A tryptophan on one strand of the target, an ABM domain-containing protein from Betaproteobacteria, was the most distinctive residue of this site, where strands met helices rich in alanine and glutamate. Every structure and binding effect described here was computed, not measured.

Target sequence: MLIRIWKVALAAGQGAALEHFAHTISLPMFRRHTGCLGVFFNRDEQTCVTVTLWRSEADIAAMEATDDYQSVVAQIEQSGILGDDHHTELYTVYGGFVSPALSPQLTQE

Starting minibinder, 78 residues: NEEEEEENEEAERQLRNLIRALRRGRFYGSPRTLKYQFRALRRRSRRNRRLRRLVRTLRRLKRRWLRRQGERDDDDDD

Modelled complex:
């Protein structure tokens, strides 16, 4: 199980546009990838930060090579929401806790 | 066979997607997962001449991109 942290510069004044894009386009894309176990969208005034939880490294690598993911990247890059600086970090999860108060809705059916 | 052709078409799409992202400076993945997917695609491409050409292109772009990532990291290996 891995955490993927995506960080990119946020263009000035684009916070609301970023939030709308994340909700309407990015989130559905991540939900289509069954290896994605969770998504947290974050930002400040200058930086976009998306934290995702993944079943495996293979699932991340496969997502990054899909038309699905690349289409979303192309859309946000064309929108003027992002600046130039970006980077992605991966961390192996060696343990932790998730409160039962989090919705397990993703495991039904 | 039809199943093999579909697998080759998918591998080609993935190769072209990664090549395009790297050429445009728009690859938002990590060094670790790029290496992982390159190795997987290389294995899937061994028997197809056109796919092997794409793998060679991706390897050159991957090496260049990884070098740039390393150049941005400090050399503070303890």
């Amino acid at each position: 199980m891995l955490i993927r942290i995506w960080k990119v510069a946020l263009a000035a004044g684009q916070g609301a546009a970023l939030e709308h894009f994340a909700h309407t386009i990015s989130l559905p894309m991540f939900r289509r990838h069954t290896g994605c176990l969770g998504v947290f969208f974050n930002r400040d005034e200058q930086t976009c930060v998306t934290v995702t939880l993944w079943r495996s490294e293979a699932d991340i690598a496969a997502m990054e090579a899909t038309d699905d993911y690349q289409s979303v990247v192309a859309q946000i890059e064309q929108s003027g929401i992002l600046g130039d600086d970006h980077h992605t970090e991966l961390y192996t999860v060696y343990g932790g806790f998730v409160s039962p108060a989090l919705s397990p809705q993703l495991t039904q059916e | 066979n039809e199943e093999e052709e579909e697998e080759n078409e998918e591998a080609e799409r993935q190769l072209r997607n990664l090549i395009r992202a790297l050429r445009r400076g728009r690859f938002y993945g990590s060094p670790r997962t790029l290496k992982y997917q390159f190795r997987a695609l290389r294995r899937r491409s061994r028997r197809n001449r056109r796919l092997r050409r794409l793998v060679r292109t991706l390897r050159r772009l991957k090496r260049r991109w990884l070098r740039r990532q390393g150049e941005r990291d400090d050399d503070d290996d303890d």

The binder's first helix met target A65 and D67, its second lay across target E57 to A65, and the loop between them reached the strands, including that tryptophan, W6. Each variant was made from, and compared with, the best design so far, called the incumbent.

## Variant 1: positions 32 and 36

R to K at position 32, with Y to V at position 36, was predicted to be deleterious. In the second helix, lysine still touched target E57 but lost arginine's salt bridge to it and its packing on L90. Valine kept only A61 of tyrosine's target partners E57, A58 and A61. Either loss could have mattered.

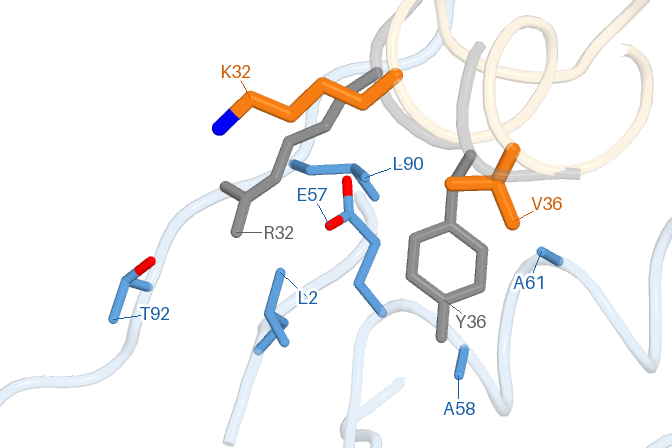
R to K at position 32 and Y to V at position 36 near target E57, A61 and L90, with old side chains gray, new ones orange and target residues blue. These views use one predicted model apiece and draw its polar contacts as dashes; the text follows the consensus of the predictions, so the two can differ.

## Variant 2: position 33

T to Y at position 33 was predicted to be strongly deleterious. Threonine had packed on target I60 and A61 and hydrogen-bonded to E64. With tyrosine, no reliable complex emerged, perhaps because the ring was too large to fit between the helices.

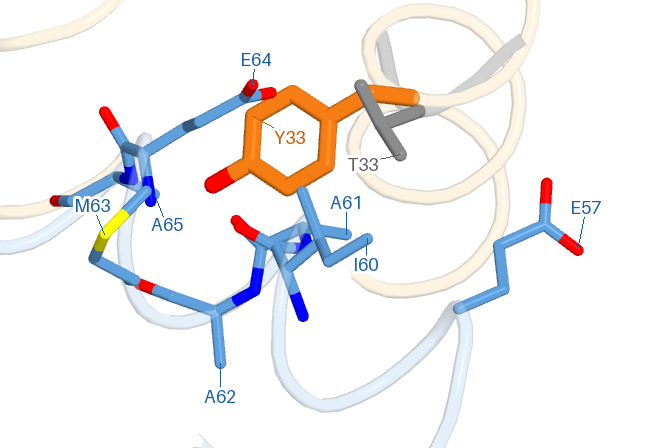
T to Y at position 33, overlaid on the earlier pose, near target I60, A61 and E64.

## Variant 3: position 26

R to M at position 26 was predicted to be beneficial, giving a new incumbent. This loop residue gave up its salt bridge to target E77 but still packed there and now reached A74, while binder N17 gained a backbone hydrogen bond to target Q70. Nonpolar packing may have been worth more than the ion pair, which water can readily compete for.

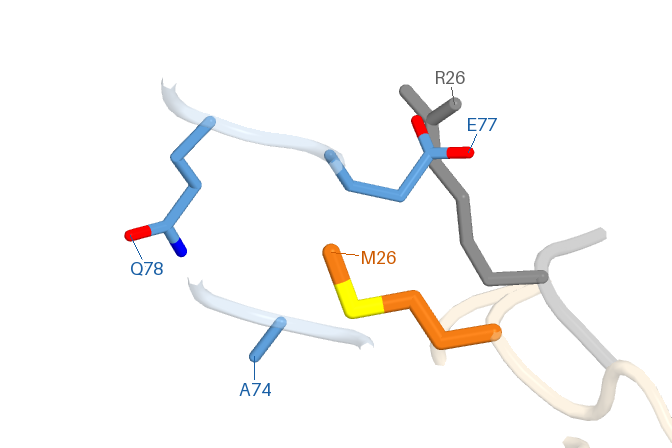
R to M at position 26 beside target A74 and E77.

## Variant 4: position 29

A strongly deleterious effect was predicted for G to E at position 29. The loop glycine had only grazed target R4, E64 and T88, yet the variant could not be placed with confidence. Glutamate may have crowded this spot, repelled E64 or restricted the loop's backbone.

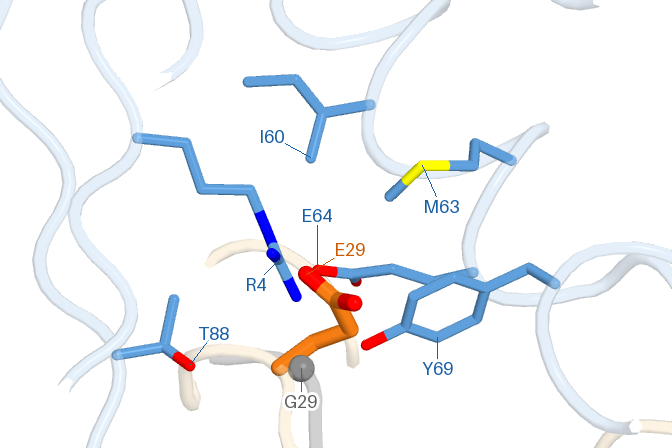
G to E at position 29, overlaid on the earlier pose, near target R4, E64 and T88.

## Variant 5: positions 32 and 33

Together, R to L at position 32 and T to M at position 33 were predicted to be strongly deleterious, and the pose became uncertain. Neither nonpolar replacement could reproduce the salt bridge to target E57 or the hydrogen bond to E64, though their separate effects were unknown.

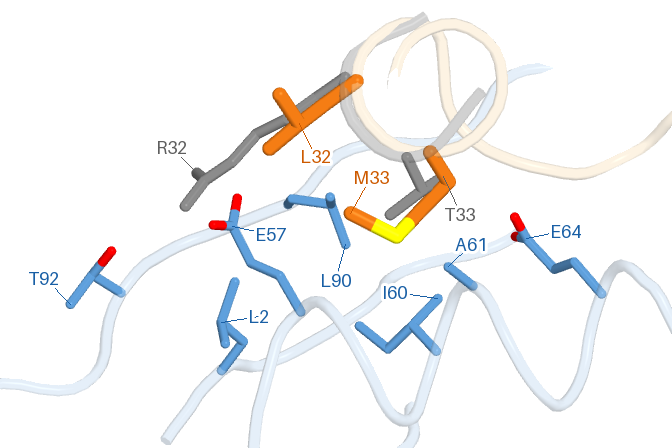
R to L at position 32 and T to M at position 33 near target E57, I60 and E64.

## Variant 6: position 14

Q to D at position 14 was predicted to be strongly deleterious. Glutamine, in the first helix, had merely packed on target A65, which hardly explained the loss of a dependable pose. Added negative charge near an acidic surface was one possible cause.

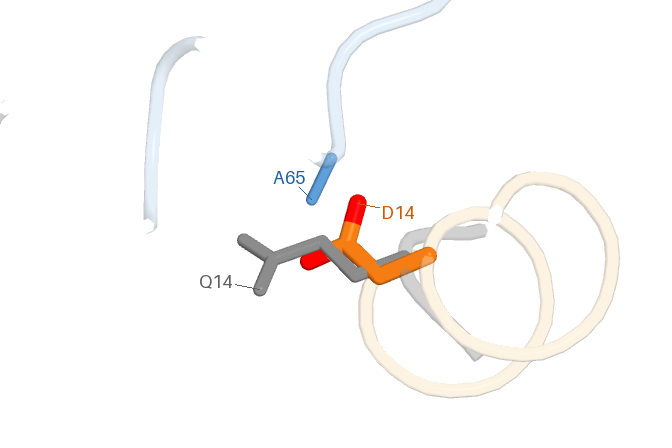
Q to D at position 14 beside target A65.

## Variant 7: positions 17 and 28

Combining N to E at position 17 with Y to K at position 28 was predicted to be strongly deleterious, leaving no credible pose. Asparagine had hydrogen-bonded to target A65 and Q70 and packed on D67, which glutamate might repel. Tyrosine had packed on target W6, V73, E77 and H86, a surface probably better suited to a ring than to lysine.

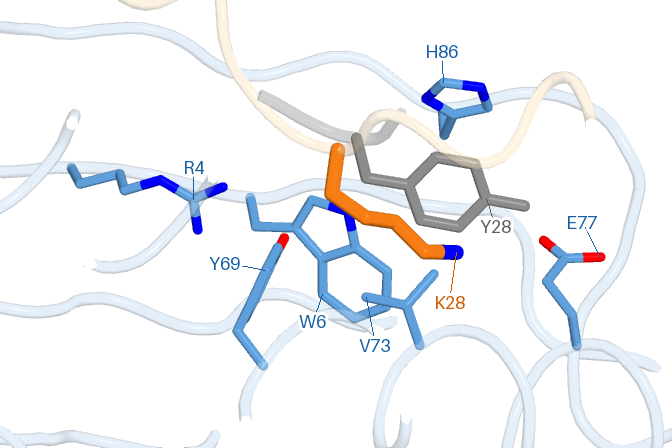
Y to K at position 28, overlaid on the earlier pose, near target W6, V73, E77 and H86.

## Variant 8: position 36

For Y to M at position 36, the prediction was strongly deleterious. Tyrosine had rested on target E57, A58 and A61, whereas methionine yielded no trustworthy arrangement. Its flexibility may have suited this shallow surface poorly, but the contacts did not settle the cause.

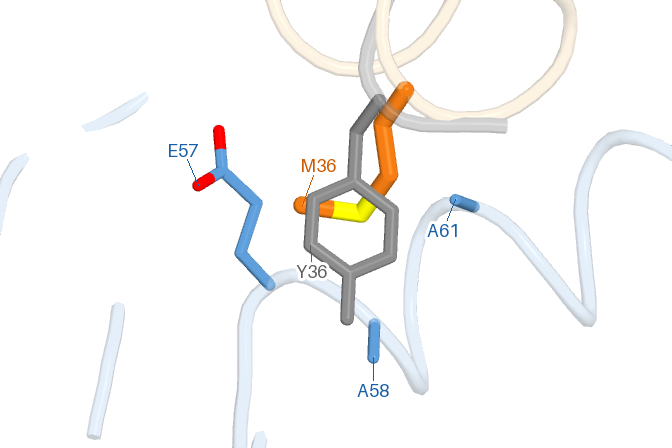
Y to M at position 36 near target E57, A58 and A61.

## Variant 9: positions 17 and 21

N to W at position 17, with A to Y at position 21, was predicted to be strongly deleterious. Two large rings replaced a hydrogen-bonding asparagine and an alanine that just brushed target Q70. The placement became unreliable, possibly through crowding along the first helix.

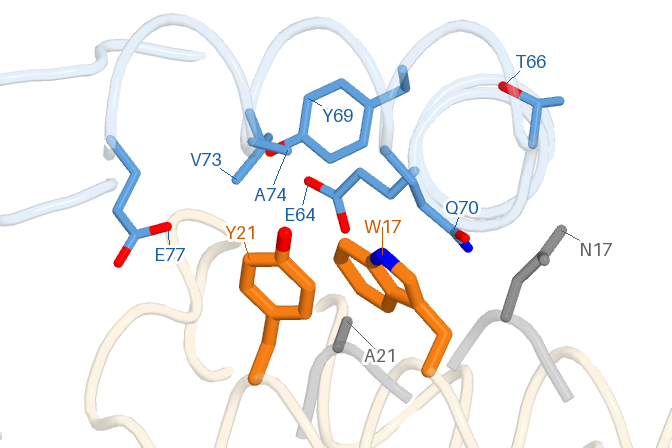
N to W at position 17 and A to Y at position 21 near target T66, Y69 and Q70.

## Variant 10: position 17

On its own, N to K at position 17 was predicted to be strongly deleterious. Although lysine could in principle pair with target D67, no convincing complex formed. Asparagine's short amide, hydrogen-bonded to the backbone of target A65, apparently offered a fit that opposite charge could not replace.

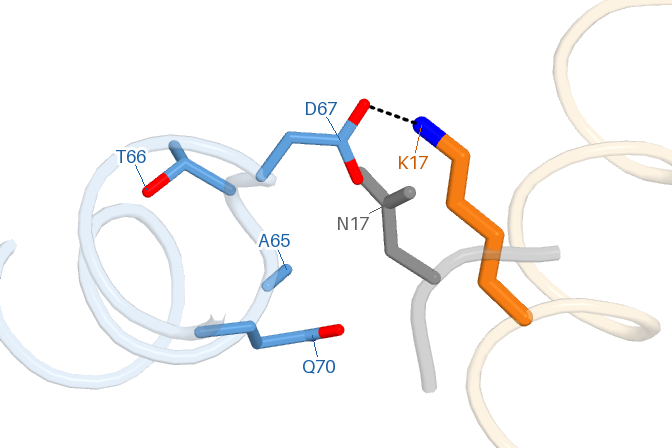
N to K at position 17 near target A65, D67 and Q70.

## Variant 11: position 20

R to H at position 20 was predicted to be deleterious. From the first helix, arginine had formed a salt bridge with target D67. Histidine, shorter and mostly uncharged, made no lasting contact with the target, suggesting that reach and charge mattered here.

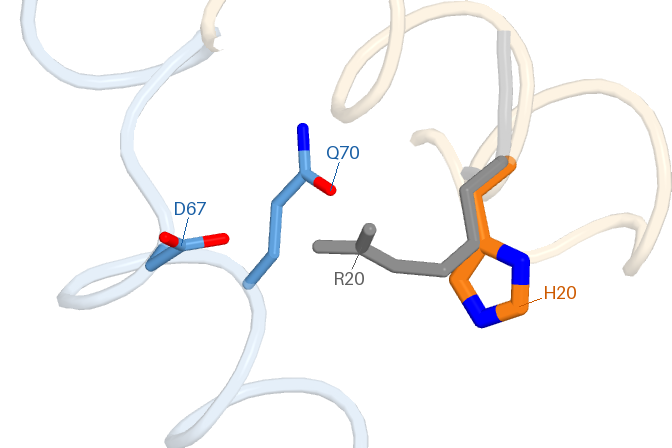
R to H at position 20 near target D67 and Q70.

## Variant 12: position 37

The substitution Q to P at position 37 was predicted to be strongly deleterious. Glutamine had packed on target A61, and with proline the pose was in doubt. Proline lacks a backbone NH and probably disrupted the second helix.

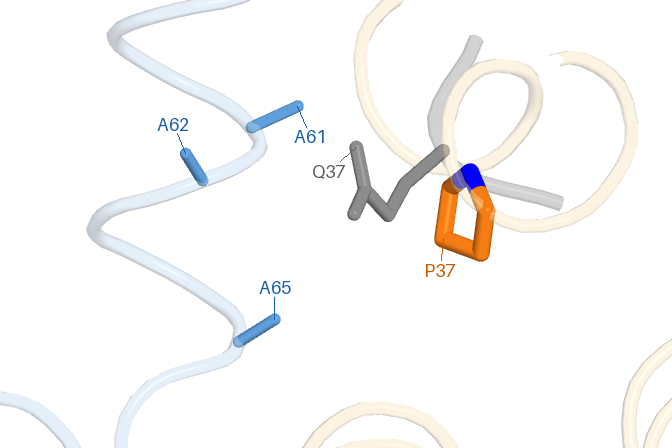
Q to P at position 37 near target A61 and A65.

## Variant 13: positions 17 and 30

Pairing N to T at position 17 with S to N at position 30 was predicted to be strongly deleterious. Threonine hydrogen-bonded to target D67 but lost the bonds to A65 and Q70. In the loop, where serine had packed on target T88 and L90, asparagine added hydrogen bonds to E64 and T88. However, binder Y28 lost its backbone hydrogen bonds to target R4 and T88, so the new bonds may have come at the expense of more valuable ones.

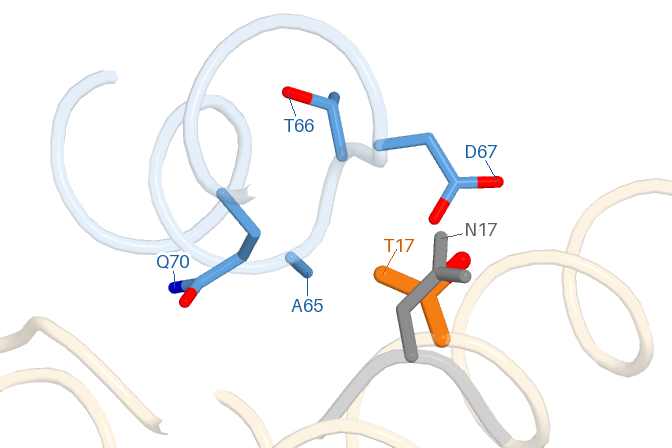
N to T at position 17 near target A65, T66, D67 and Q70.

## Variant 14: position 28

Y to W at position 28 was predicted to be beneficial, and this variant became the incumbent. Tryptophan kept the backbone hydrogen bonds to target R4 and T88 and the packing on W6, V73, E77 and H86. It lost tyrosine's hydrogen bond to E77 but reached I76 and L82, so the larger ring probably filled this mostly hydrophobic pocket better.

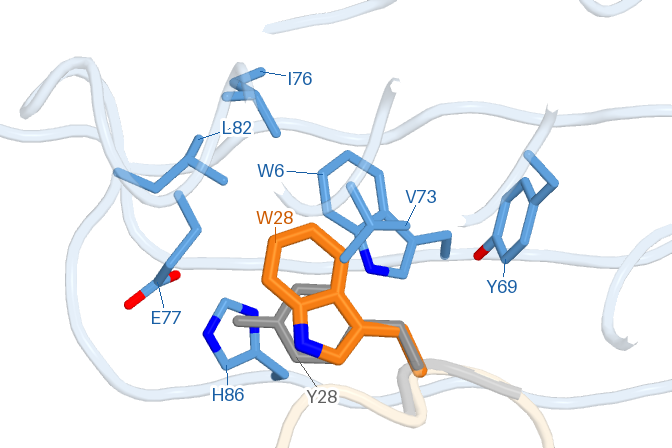
Y to W at position 28 among target W6, V73, I76, L82 and H86.

## Variant 15: positions 30 and 37

A beneficial effect was predicted for S to T at position 30 with Q to A at position 37, and both were carried forward. Serine had by then packed only on target L90, while threonine covered T88, E89 and L90. Alanine scarcely reached target A61, where glutamine had packed, but it generally favors helices. Either substitution could have supplied the gain.

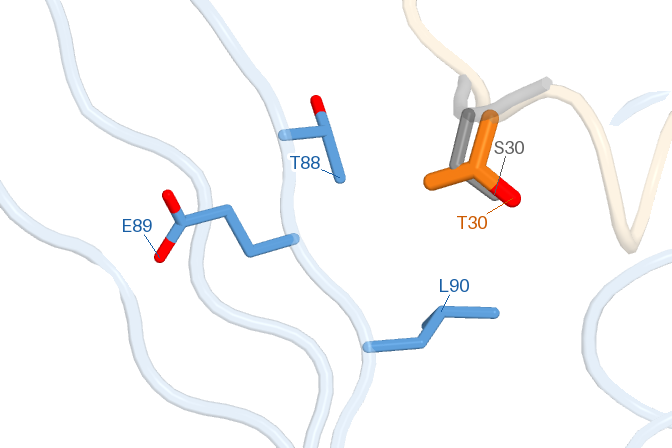
S to T at position 30 beside target T88, E89 and L90.

## Variant 16: position 36

Y to V at position 36 was predicted to be neutral, so the incumbent stayed. Valine retained packing on target E57, A58 and A61, though binder N17 lost its backbone hydrogen bond to target Q70. This hinted that lysine at position 32 had caused the decline in variant 1, although the background differed and valine had packed less widely there.

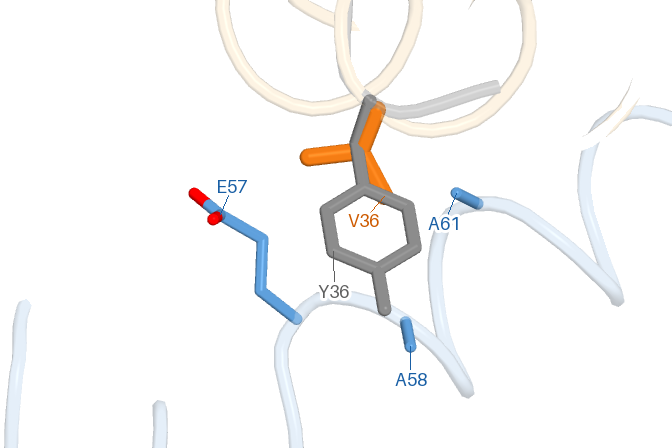
Y to V at position 36 near target E57, A58 and A61.

## What the target wanted

The best design was variant 15, carrying M26, W28, T30 and A37. It had a confidently modelled interface and was predicted to bind far better than the starting design.

Final sequence: NEEEEEENEEAERQLRNLIRALRRGMFWGTPRTLKYAFRALRRRSRRNRRLRRLVRTLRRLKRRWLRRQGERDDDDDD

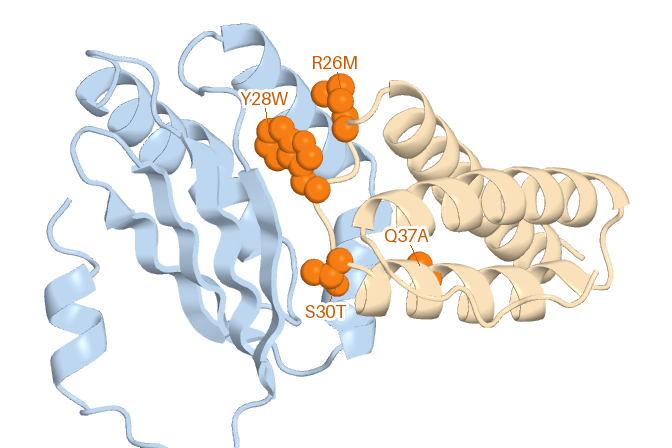
The final complex, with the target pale blue, the binder pale orange and side chains differing from the start as orange spheres.

In the binder's loop, the predictions favored tryptophan at position 28, filling the pocket by target W6 with its backbone bonded to R4 and T88. Around it they favored methionine at 26, glycine at 29 and threonine at 30, the last tested only alongside alanine at 37.

In the helices, they favored polar side chains matched to their partners: binder N17 for the backbone of target A65, R20 for D67, R32 for E57 and T33 for E64. Position 36 accepted tyrosine or, in the final background, valine, but methionine fared badly.

The predictions argued against acidic residues at binder positions 14 and 29, a bulky ring at 33, proline at 37, and replacing N17 or disturbing the loop's backbone hydrogen bonds.